A nanobody against a bacterial maleylpyruvate isomerase domain protein

The surface this nanobody covers is made of helices and adjoining loops, with leucines, a valine and a phenylalanine set among charged residues. It belongs to a bacterial protein annotated as containing a mycothiol-dependent maleylpyruvate isomerase metal-binding domain.

Target sequence: MTFEEQIQQLEHCVEAFAGSIALLDERLMLTKVTNWTARDIVAHLIGWNRYIVRGGGQILLSELPFYDVDPGPDYSNVNAALVREYADTDRSALLQSLNASARELTSFLRALDPGAWDRDFGVRHKGETLTVKSTVDDPIADYRHHRAQLEEFRSRAGVQDAPPPGRGDGA

Starting nanobody, 113 residues: DVQLVESGGGLVQPGGSLRLSCAASESSVEGKIMAWYRQGPGEQRELVAVIAPSDLEVYADSVKGRFTISRDNAKNMVYLLMSNLRPEDTAVYYCNRVLGRPWGQGTQVTVSS

The two are predicted to dock like this:
């Protein structure tokens, strides 16, 4: 898979996730999907888009990304801070911020020399080499994971709610 | 031709300030990750600051809080504002894209009493 193909895959995952959010009304945006609402999930993704740009820049400087210095178990404190910082009350504003932060990330990646993408700048975390490429793989998986969560949530919410009379059920 | 020309270096006392400039003549700085590097006497060239296309700035720990990278797309310039300079900041400073070639001549910064 080429560098450009991986960026296009990220763009596709963002678009597909944003499409799933656009189908939720305000009530469903604020209903718990897991321990997080859909609004919390969007806030989390906005934050990581921006954190990956900063962390990617730190890797280019041969420095450990700040979120890896003392991440704690499962990055839970980092994620809680992002949810607080980026949680907006308006779905449209959240989607606008998601798309803007994703463009910040993809513009950073496209500005890299191809030789920098998977280059070992000497950064190590838990015995593994961190590259800019390795930091991008996580958001792709994360977008797919959260989209699947939202699709399951919408299915359960439709099943668990009293069905609307005759509308959209049968045809 | 040399695409990038660094200037603004000089002799300065500890605690002083300098502003370095990088003039790009052959290609735009807009939309690129631009960087400042330095090379001290007998040392390898090291990256000290980058600026992303979004204008997000990232700094090496050794210069964080003292150096500021910036870009002026209209003038096709990149800058490094250095403050609270220390003797260990003495180096030839270069601008480039990350992993870019060729290198310019650089600009000498000397911090001494």
């Amino acid at each position: 898979m080429t560098f450009e193909e991986q960026i296009q895959q990220l763009e596709h995952c963002v678009e597909a996730f944003a499409g799933s959010i656009a189908l939720l009304d305000e009530r469903l945006m604020l209903t718990k999907v897991t321990n997080w609402t859909a609004r919390d999930i969007v806030a989390h993704l906005i934050g990581w888009n921006r954190y990956i740009v900063r962390g990617g820049g730190q890797i280019l400087l041969s420095e450990l990304p700040f979120y890896d210095v003392d991440p704690g178990p499962d990055y839970s404190n980092v994620n809680a801070a992002l949810v607080r910082e980026y949680a907006d009350t308006d779905r449209s504003a959240l989607l606008q911020s998601l798309n803007a932060s994703a463009r910040e990330l993809t513009s950073f990646l496209r500005a890299l020399d191809p030789g920098a993408w998977d280059r070992d700048f000497g950064v190590r975390h838990k015995g593994e080499t961190l590259t800019v490429k390795s930091t991008v793989d996580d958001p792709i998986a994360d977008y797919r994971h959260h989209r699947a969560q939202l699709e399951e949530f919408r299915s359960r919410a439709g099943v668990q709610d009293a069905p609307p009379p005759g509308r959209g059920d049968g045809a | 031709d040399v695409q990038l020309v660094e200037s603004g270096g000089g002799l300065v006392q500890p605690g002083g300030s300098l502003r370095l400039s990088c003039a790009a003549s052959e290609s735009s700085v807009e939309g690129k990750i631009m960087a400042w590097y330095r090379q001290g006497p007998g040392e390898q060239r090291e990256l000290v600051a980058v600026i992303a296309p979004s204008d997000l700035e990232v700094y090496a720990d050794s210069v964080k809080g003292r150096f500021t990278i910036s870009r002026d797309n209209a003038k096709n310039m990149v800058y490094l504002l250095m403050s609270n300079l220390r003797p260990e900041d003495t180096a030839v400073y270069y601008c480039n894209r990350v992993l870019g070639r060729p290198w310019g001549q650089g600009t000498q910064v000397t911090v001494s009493s």

Numbering runs sequentially along each chain and follows no antibody scheme. At the start, the binder's I33, in CDR1, lies against target L60, F108, A111 and L112. CDR2 spans the helices bearing target V53 and F108, CDR3 reaches target L60 and the stretch from D113 to R119, and the framework meets target L60, L61 and E63.

Every structure and change in binding described here comes from computation, not from experiment. Each candidate makes one swap in the binder and is compared with the best design so far.

Candidate 1. V98L, in CDR3, is predicted to be strongly deleterious. The binder's valine rests against target L60, whereas with leucine the complex cannot be modelled reliably. Both side chains are hydrophobic, so the difficulty may be leucine's longer reach.

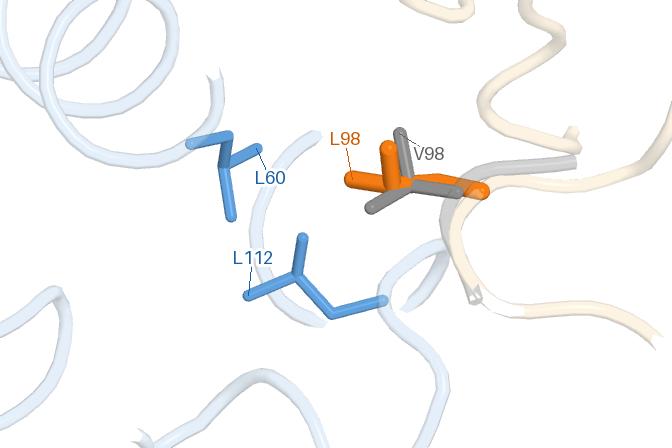
V98L beside target L60 and L112, with the old side chain in gray, the new one in orange and target residues in blue. Throughout, dashed lines are the polar contacts of just the one model drawn; the text follows the consensus of the predictions, so the two can differ.

Candidate 2. L99F, also in CDR3, lowers predicted affinity. Leucine lies along target D113, G115, A116 and R119. Phenylalanine gains target F121 but gives up G115, which suggests that a flat ring follows this stretch less closely than a branched aliphatic side chain.

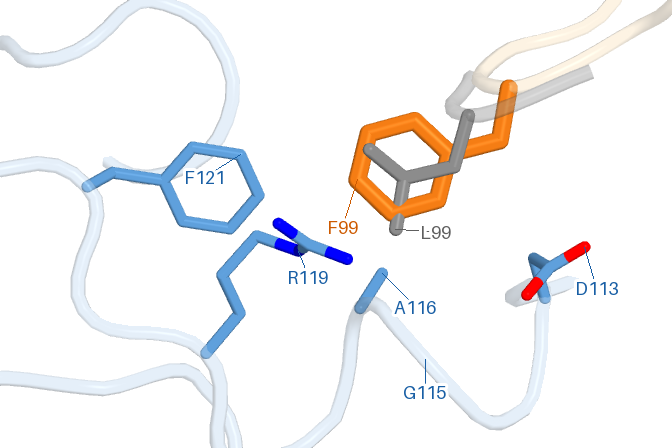
L99F with target D113, G115, A116, R119 and F121.

Candidate 3. V50S, in CDR2, is expected to hurt badly. Valine only grazes target G57 and L61, yet the serine variant has no dependable placement on the target. The valine may support neighbouring binder residues in a way that a small polar group cannot.

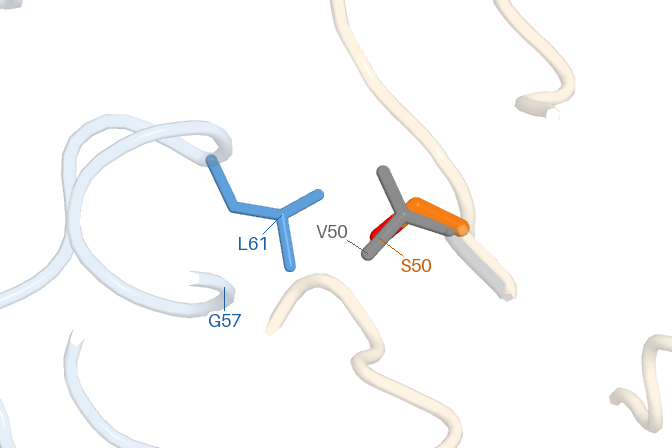
V50S laid onto the earlier design's pose, near target G57 and L61.

Candidate 4. With Y59H, in CDR2, predicted affinity increases greatly. Tyrosine and the smaller histidine both make only glancing contact with target L61 and E63, so local contacts do not explain the gain. Elsewhere, binder R97 forms a salt bridge with target D113, perhaps reflecting a small shift in how the nanobody sits. Y59H is carried forward into the best design so far.

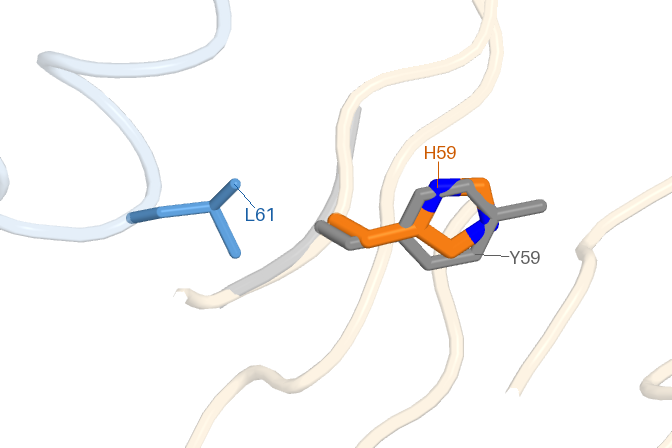
Y59H beside target L61.

Candidate 5. Predicted affinity is much lower with G31W, in CDR1. Despite its bulk, tryptophan just skims target A111, as glycine does, while binder P53 loses its contact with target S107 and F108. The large ring seems to disturb the neighbouring loop and offer nothing in return.

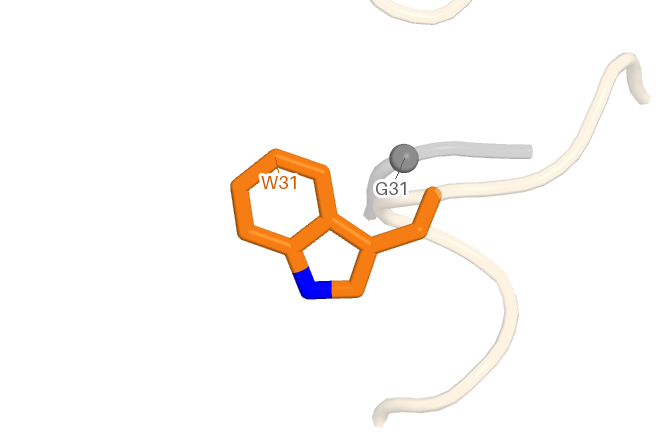
G31W, with no target residue close enough to be drawn.

Candidate 6. L56F, in CDR2, is predicted to be highly deleterious. Leucine leans on target R54, and phenylalanine touches V53 as well. The extra contact does not pay, possibly because a rigid ring is awkward to seat against this helix.

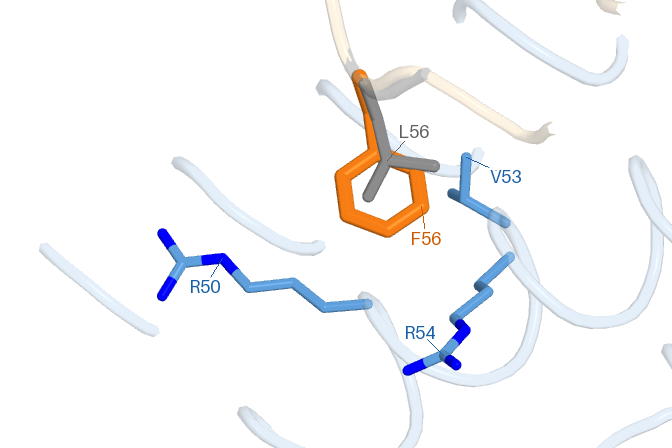
L56F with target R50, V53 and R54.

Candidate 7. G31S is expected to hurt. Serine stays at the fringe of target A111, like glycine, and binder P53 slips away from target F108. Since small and large replacements both cost that contact, CDR1 may need glycine's compactness or its backbone freedom.

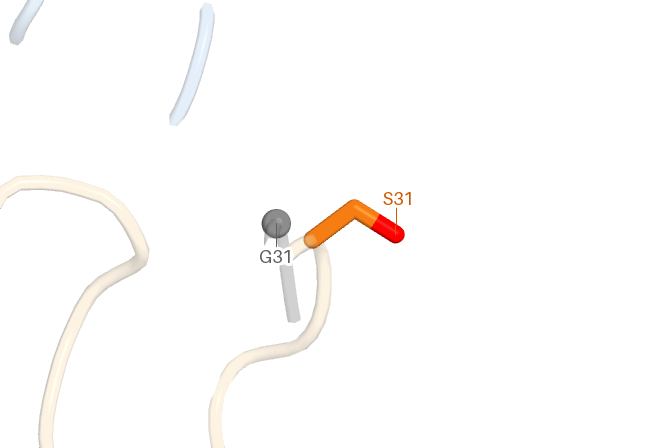
G31S, with no target residue near enough to appear.

Candidate 8. Predicted affinity decreases sharply with P53W, in CDR2. The binder's proline nestles against target S107, F108 and A111, and with tryptophan no convincing arrangement of the complex emerges. The swap probably overfills a shallow site, and it also removes proline's restraint on the loop.

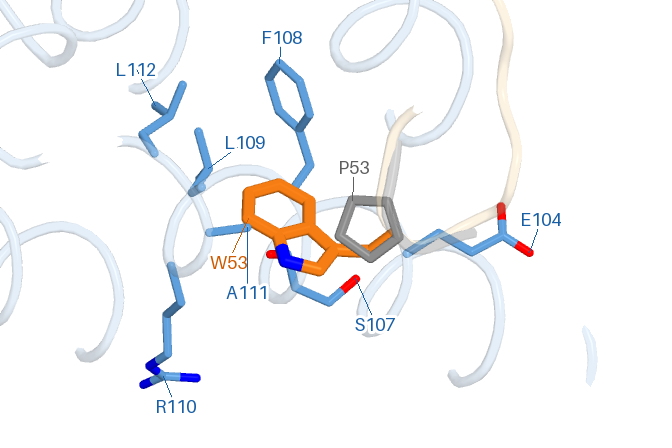
P53W laid onto the earlier design's pose, with target E104 and the stretch from S107 to L112.

Candidate 9. V98Y is expected to hurt severely. Tyrosine keeps valine's contact with target L60, but the adjacent binder L99 loses target G115, A116 and R119. Taken with V98L, this suggests that position 98 has little room for anything longer than valine.

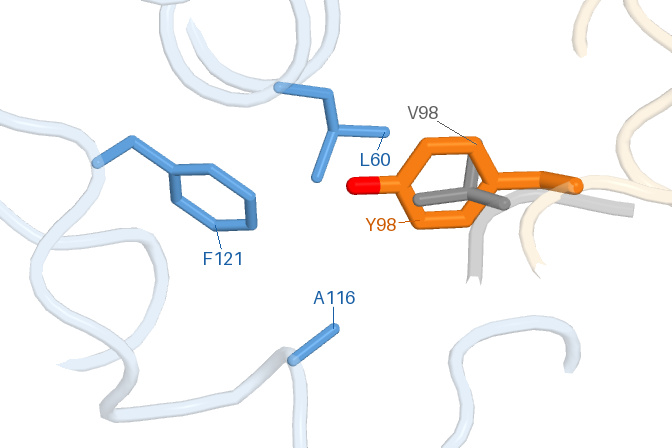
V98Y with target L60, A116 and F121.

Candidate 10. A52L, in CDR2, brings a large decrease in predicted affinity. Alanine hardly reaches target V53 and F108, while leucine presses against both. However, binder P53 parts from target S107, so the added bulk may prop the loop away from the helix.

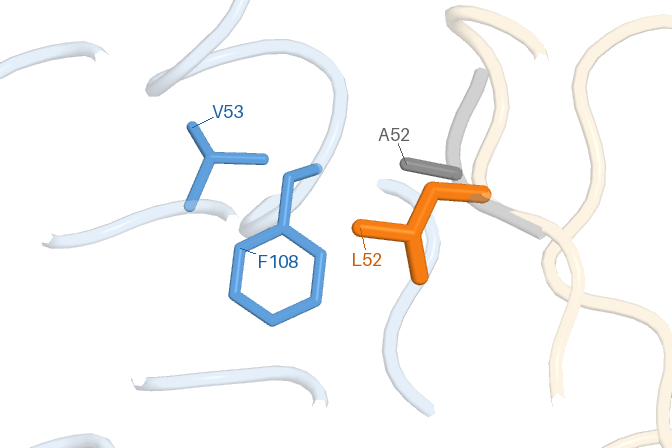
A52L with target V53 and F108.

Candidate 11. I33F, in CDR1, is predicted to be very deleterious. In the best design so far, isoleucine fits against a hydrophobic patch formed by target F108, A111 and L112. Phenylalanine leaves the binding geometry uncertain, and its ring may be the wrong shape for that patch.

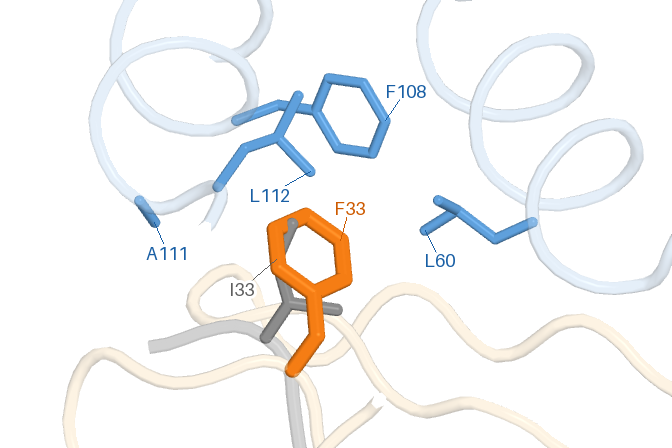
I33F with target L60, F108, A111 and L112.

Candidate 12. With L99W, predicted affinity is far lower. Tryptophan retains leucine's contacts with target D113, A116 and R119 but, like phenylalanine, misses G115. The bigger ring fares worse, consistent with a site poorly suited to aromatic bulk.

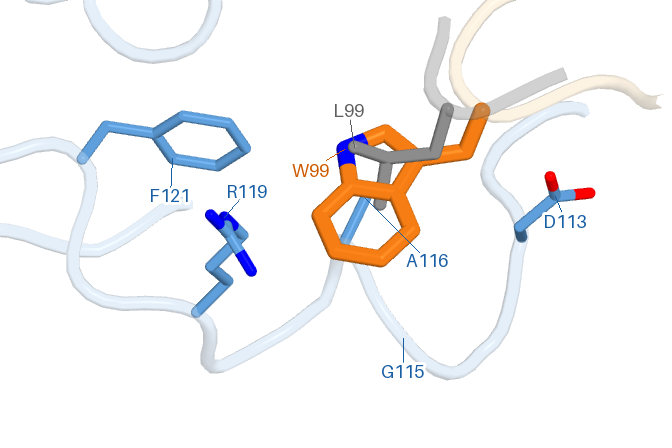
L99W with target D113, G115, A116, R119 and F121.

Candidate 13. S54K, in CDR2, is expected to hurt greatly. Lysine touches target E104, as serine does, but no salt bridge appears despite the opposite charges. Binder A52 moves onto target F108, while binder P53, L56 and L99 lose target F108, R54 and D113, respectively. The long side chain appears to unsettle much of the interface.

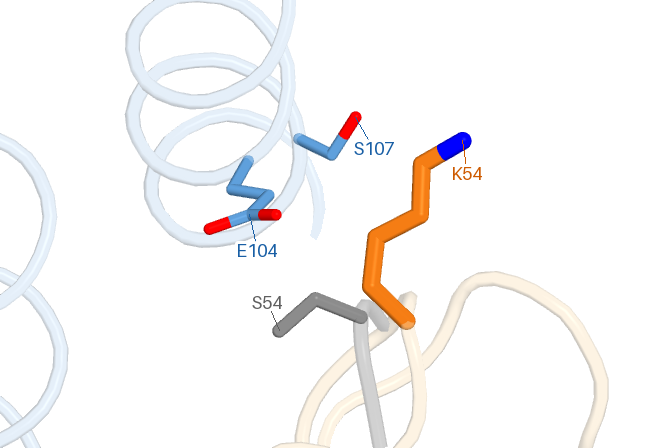
S54K with target E104 and S107.

Candidate 14. I33M lowers predicted affinity steeply. Isoleucine's fit against target F108, A111 and L112 gives way to a complex that cannot be placed with any assurance. Methionine is flexible and similar in size, so isoleucine's branching close to the backbone probably matters along with its hydrophobicity.

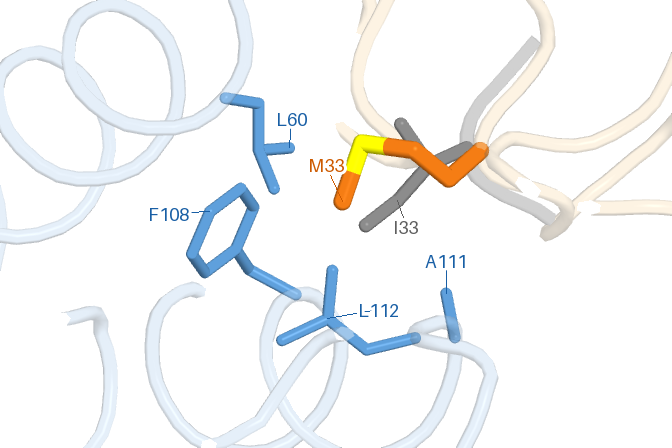
I33M with target L60, F108, A111 and L112.

Candidate 15. L99T is predicted to be strongly deleterious. Threonine forms a hydrogen bond to target D113 and still touches A116, but it lacks leucine's contacts with G115 and R119. The polar bond apparently cannot repay the lost coverage. Phenylalanine, tryptophan and threonine all lose target G115, which points to a preference for leucine's shape.

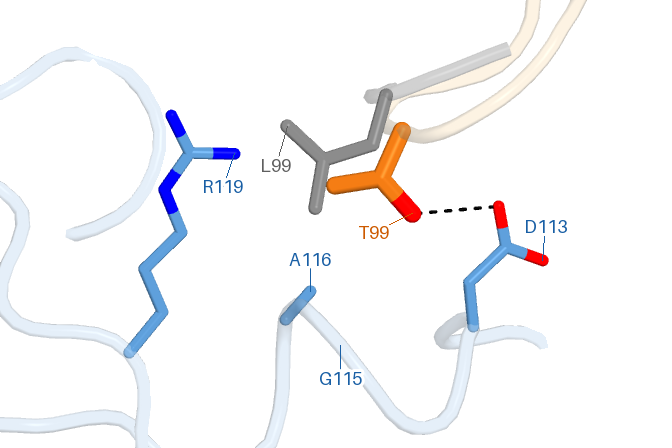
L99T with target D113, G115, A116 and R119.

Candidate 16. L56I is predicted to be beneficial. Where leucine leans on target R54, isoleucine settles against the hydrophobic V53. Phenylalanine also reaches that valine, so the gain probably depends on meeting it with a compact, branched side chain. The salt bridge between binder R97 and target D113 disappears, suggesting that it is dispensable. L56I joins Y59H in the best design so far.

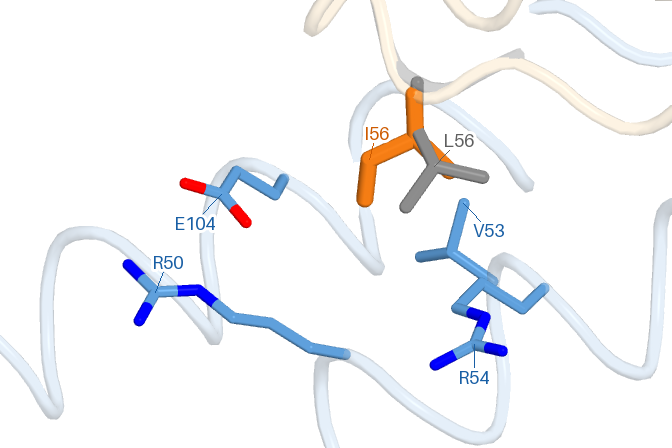
L56I with target R50, V53, R54 and E104.

Candidate 17. Predicted affinity is much lower with P53L. Of proline's partners, target S107, F108 and A111, leucine keeps only a faint contact with S107. Binder S54 loses target E104, binder L99 trades target D113 for F121, and binder R97 regains its salt bridge to D113. As with tryptophan, the likely cost is the loss of proline's compact, rigid ring.

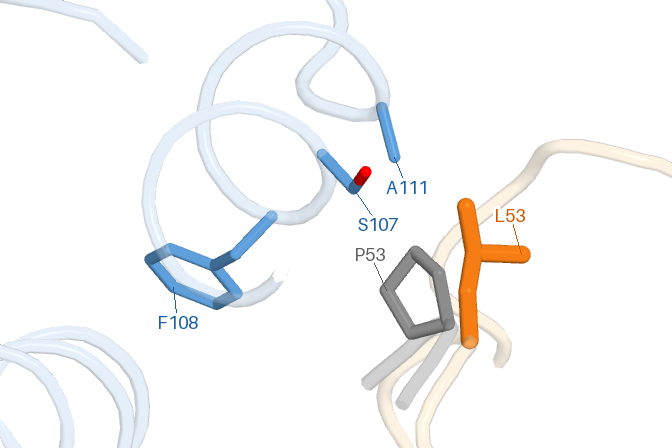
P53L with target S107, F108 and A111.

Candidate 18. A52S is predicted to be neutral. Serine, like alanine, only brushes target V53 and F108. Set beside A52L, this implies that size matters more here than polarity. The swap is not carried forward.

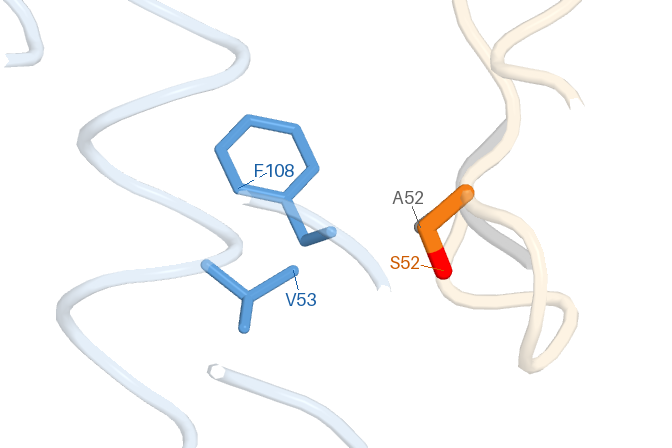
A52S with target V53 and F108.

The best design overall is candidate 16, which combines Y59H/L56I. Its predicted affinity is far higher than that of the starting nanobody, and its interface is modelled with confidence.

Final sequence: DVQLVESGGGLVQPGGSLRLSCAASESSVEGKIMAWYRQGPGEQRELVAVIAPSDIEVHADSVKGRFTISRDNAKNMVYLLMSNLRPEDTAVYYCNRVLGRPWGQGTQVTVSS

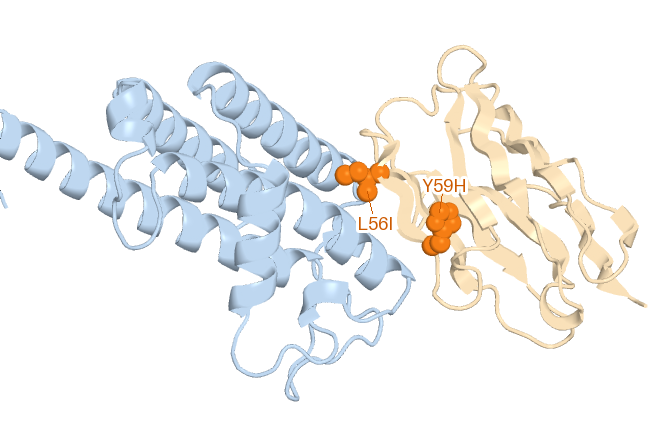
The whole final complex, with the target in pale blue, the binder in pale orange and the side chains that differ from the start as orange spheres.

Against this target, the predictions favor compact, mostly hydrophobic side chains of closely matched shape. On one helix, target F108 and A111 take binder I33 and P53, with the isoleucine also reaching L112 and the proline S107, while the small binder S54 sits by target E104. On the other, target V53 suits isoleucine at binder position 56, and target L60 suits valine at 98. Leucine at binder position 99 best covers target D113, G115, A116 and R119. Binder L47, V58 and D61, untested here, complete the interface around target R54 to E63.

At the margins of the binder's contact surface, the predictions favor glycine at 31, valine at 50, alanine or serine at 52, and histidine over tyrosine at 59. They disfavor aromatic rings at 31, 33, 53, 56, 98 and 99, longer side chains at 52, 54 and 98, methionine at 33, and any tested replacement of the binder's proline. An added contact, hydrogen bond or salt bridge is not expected to help when the surrounding fit suffers for it.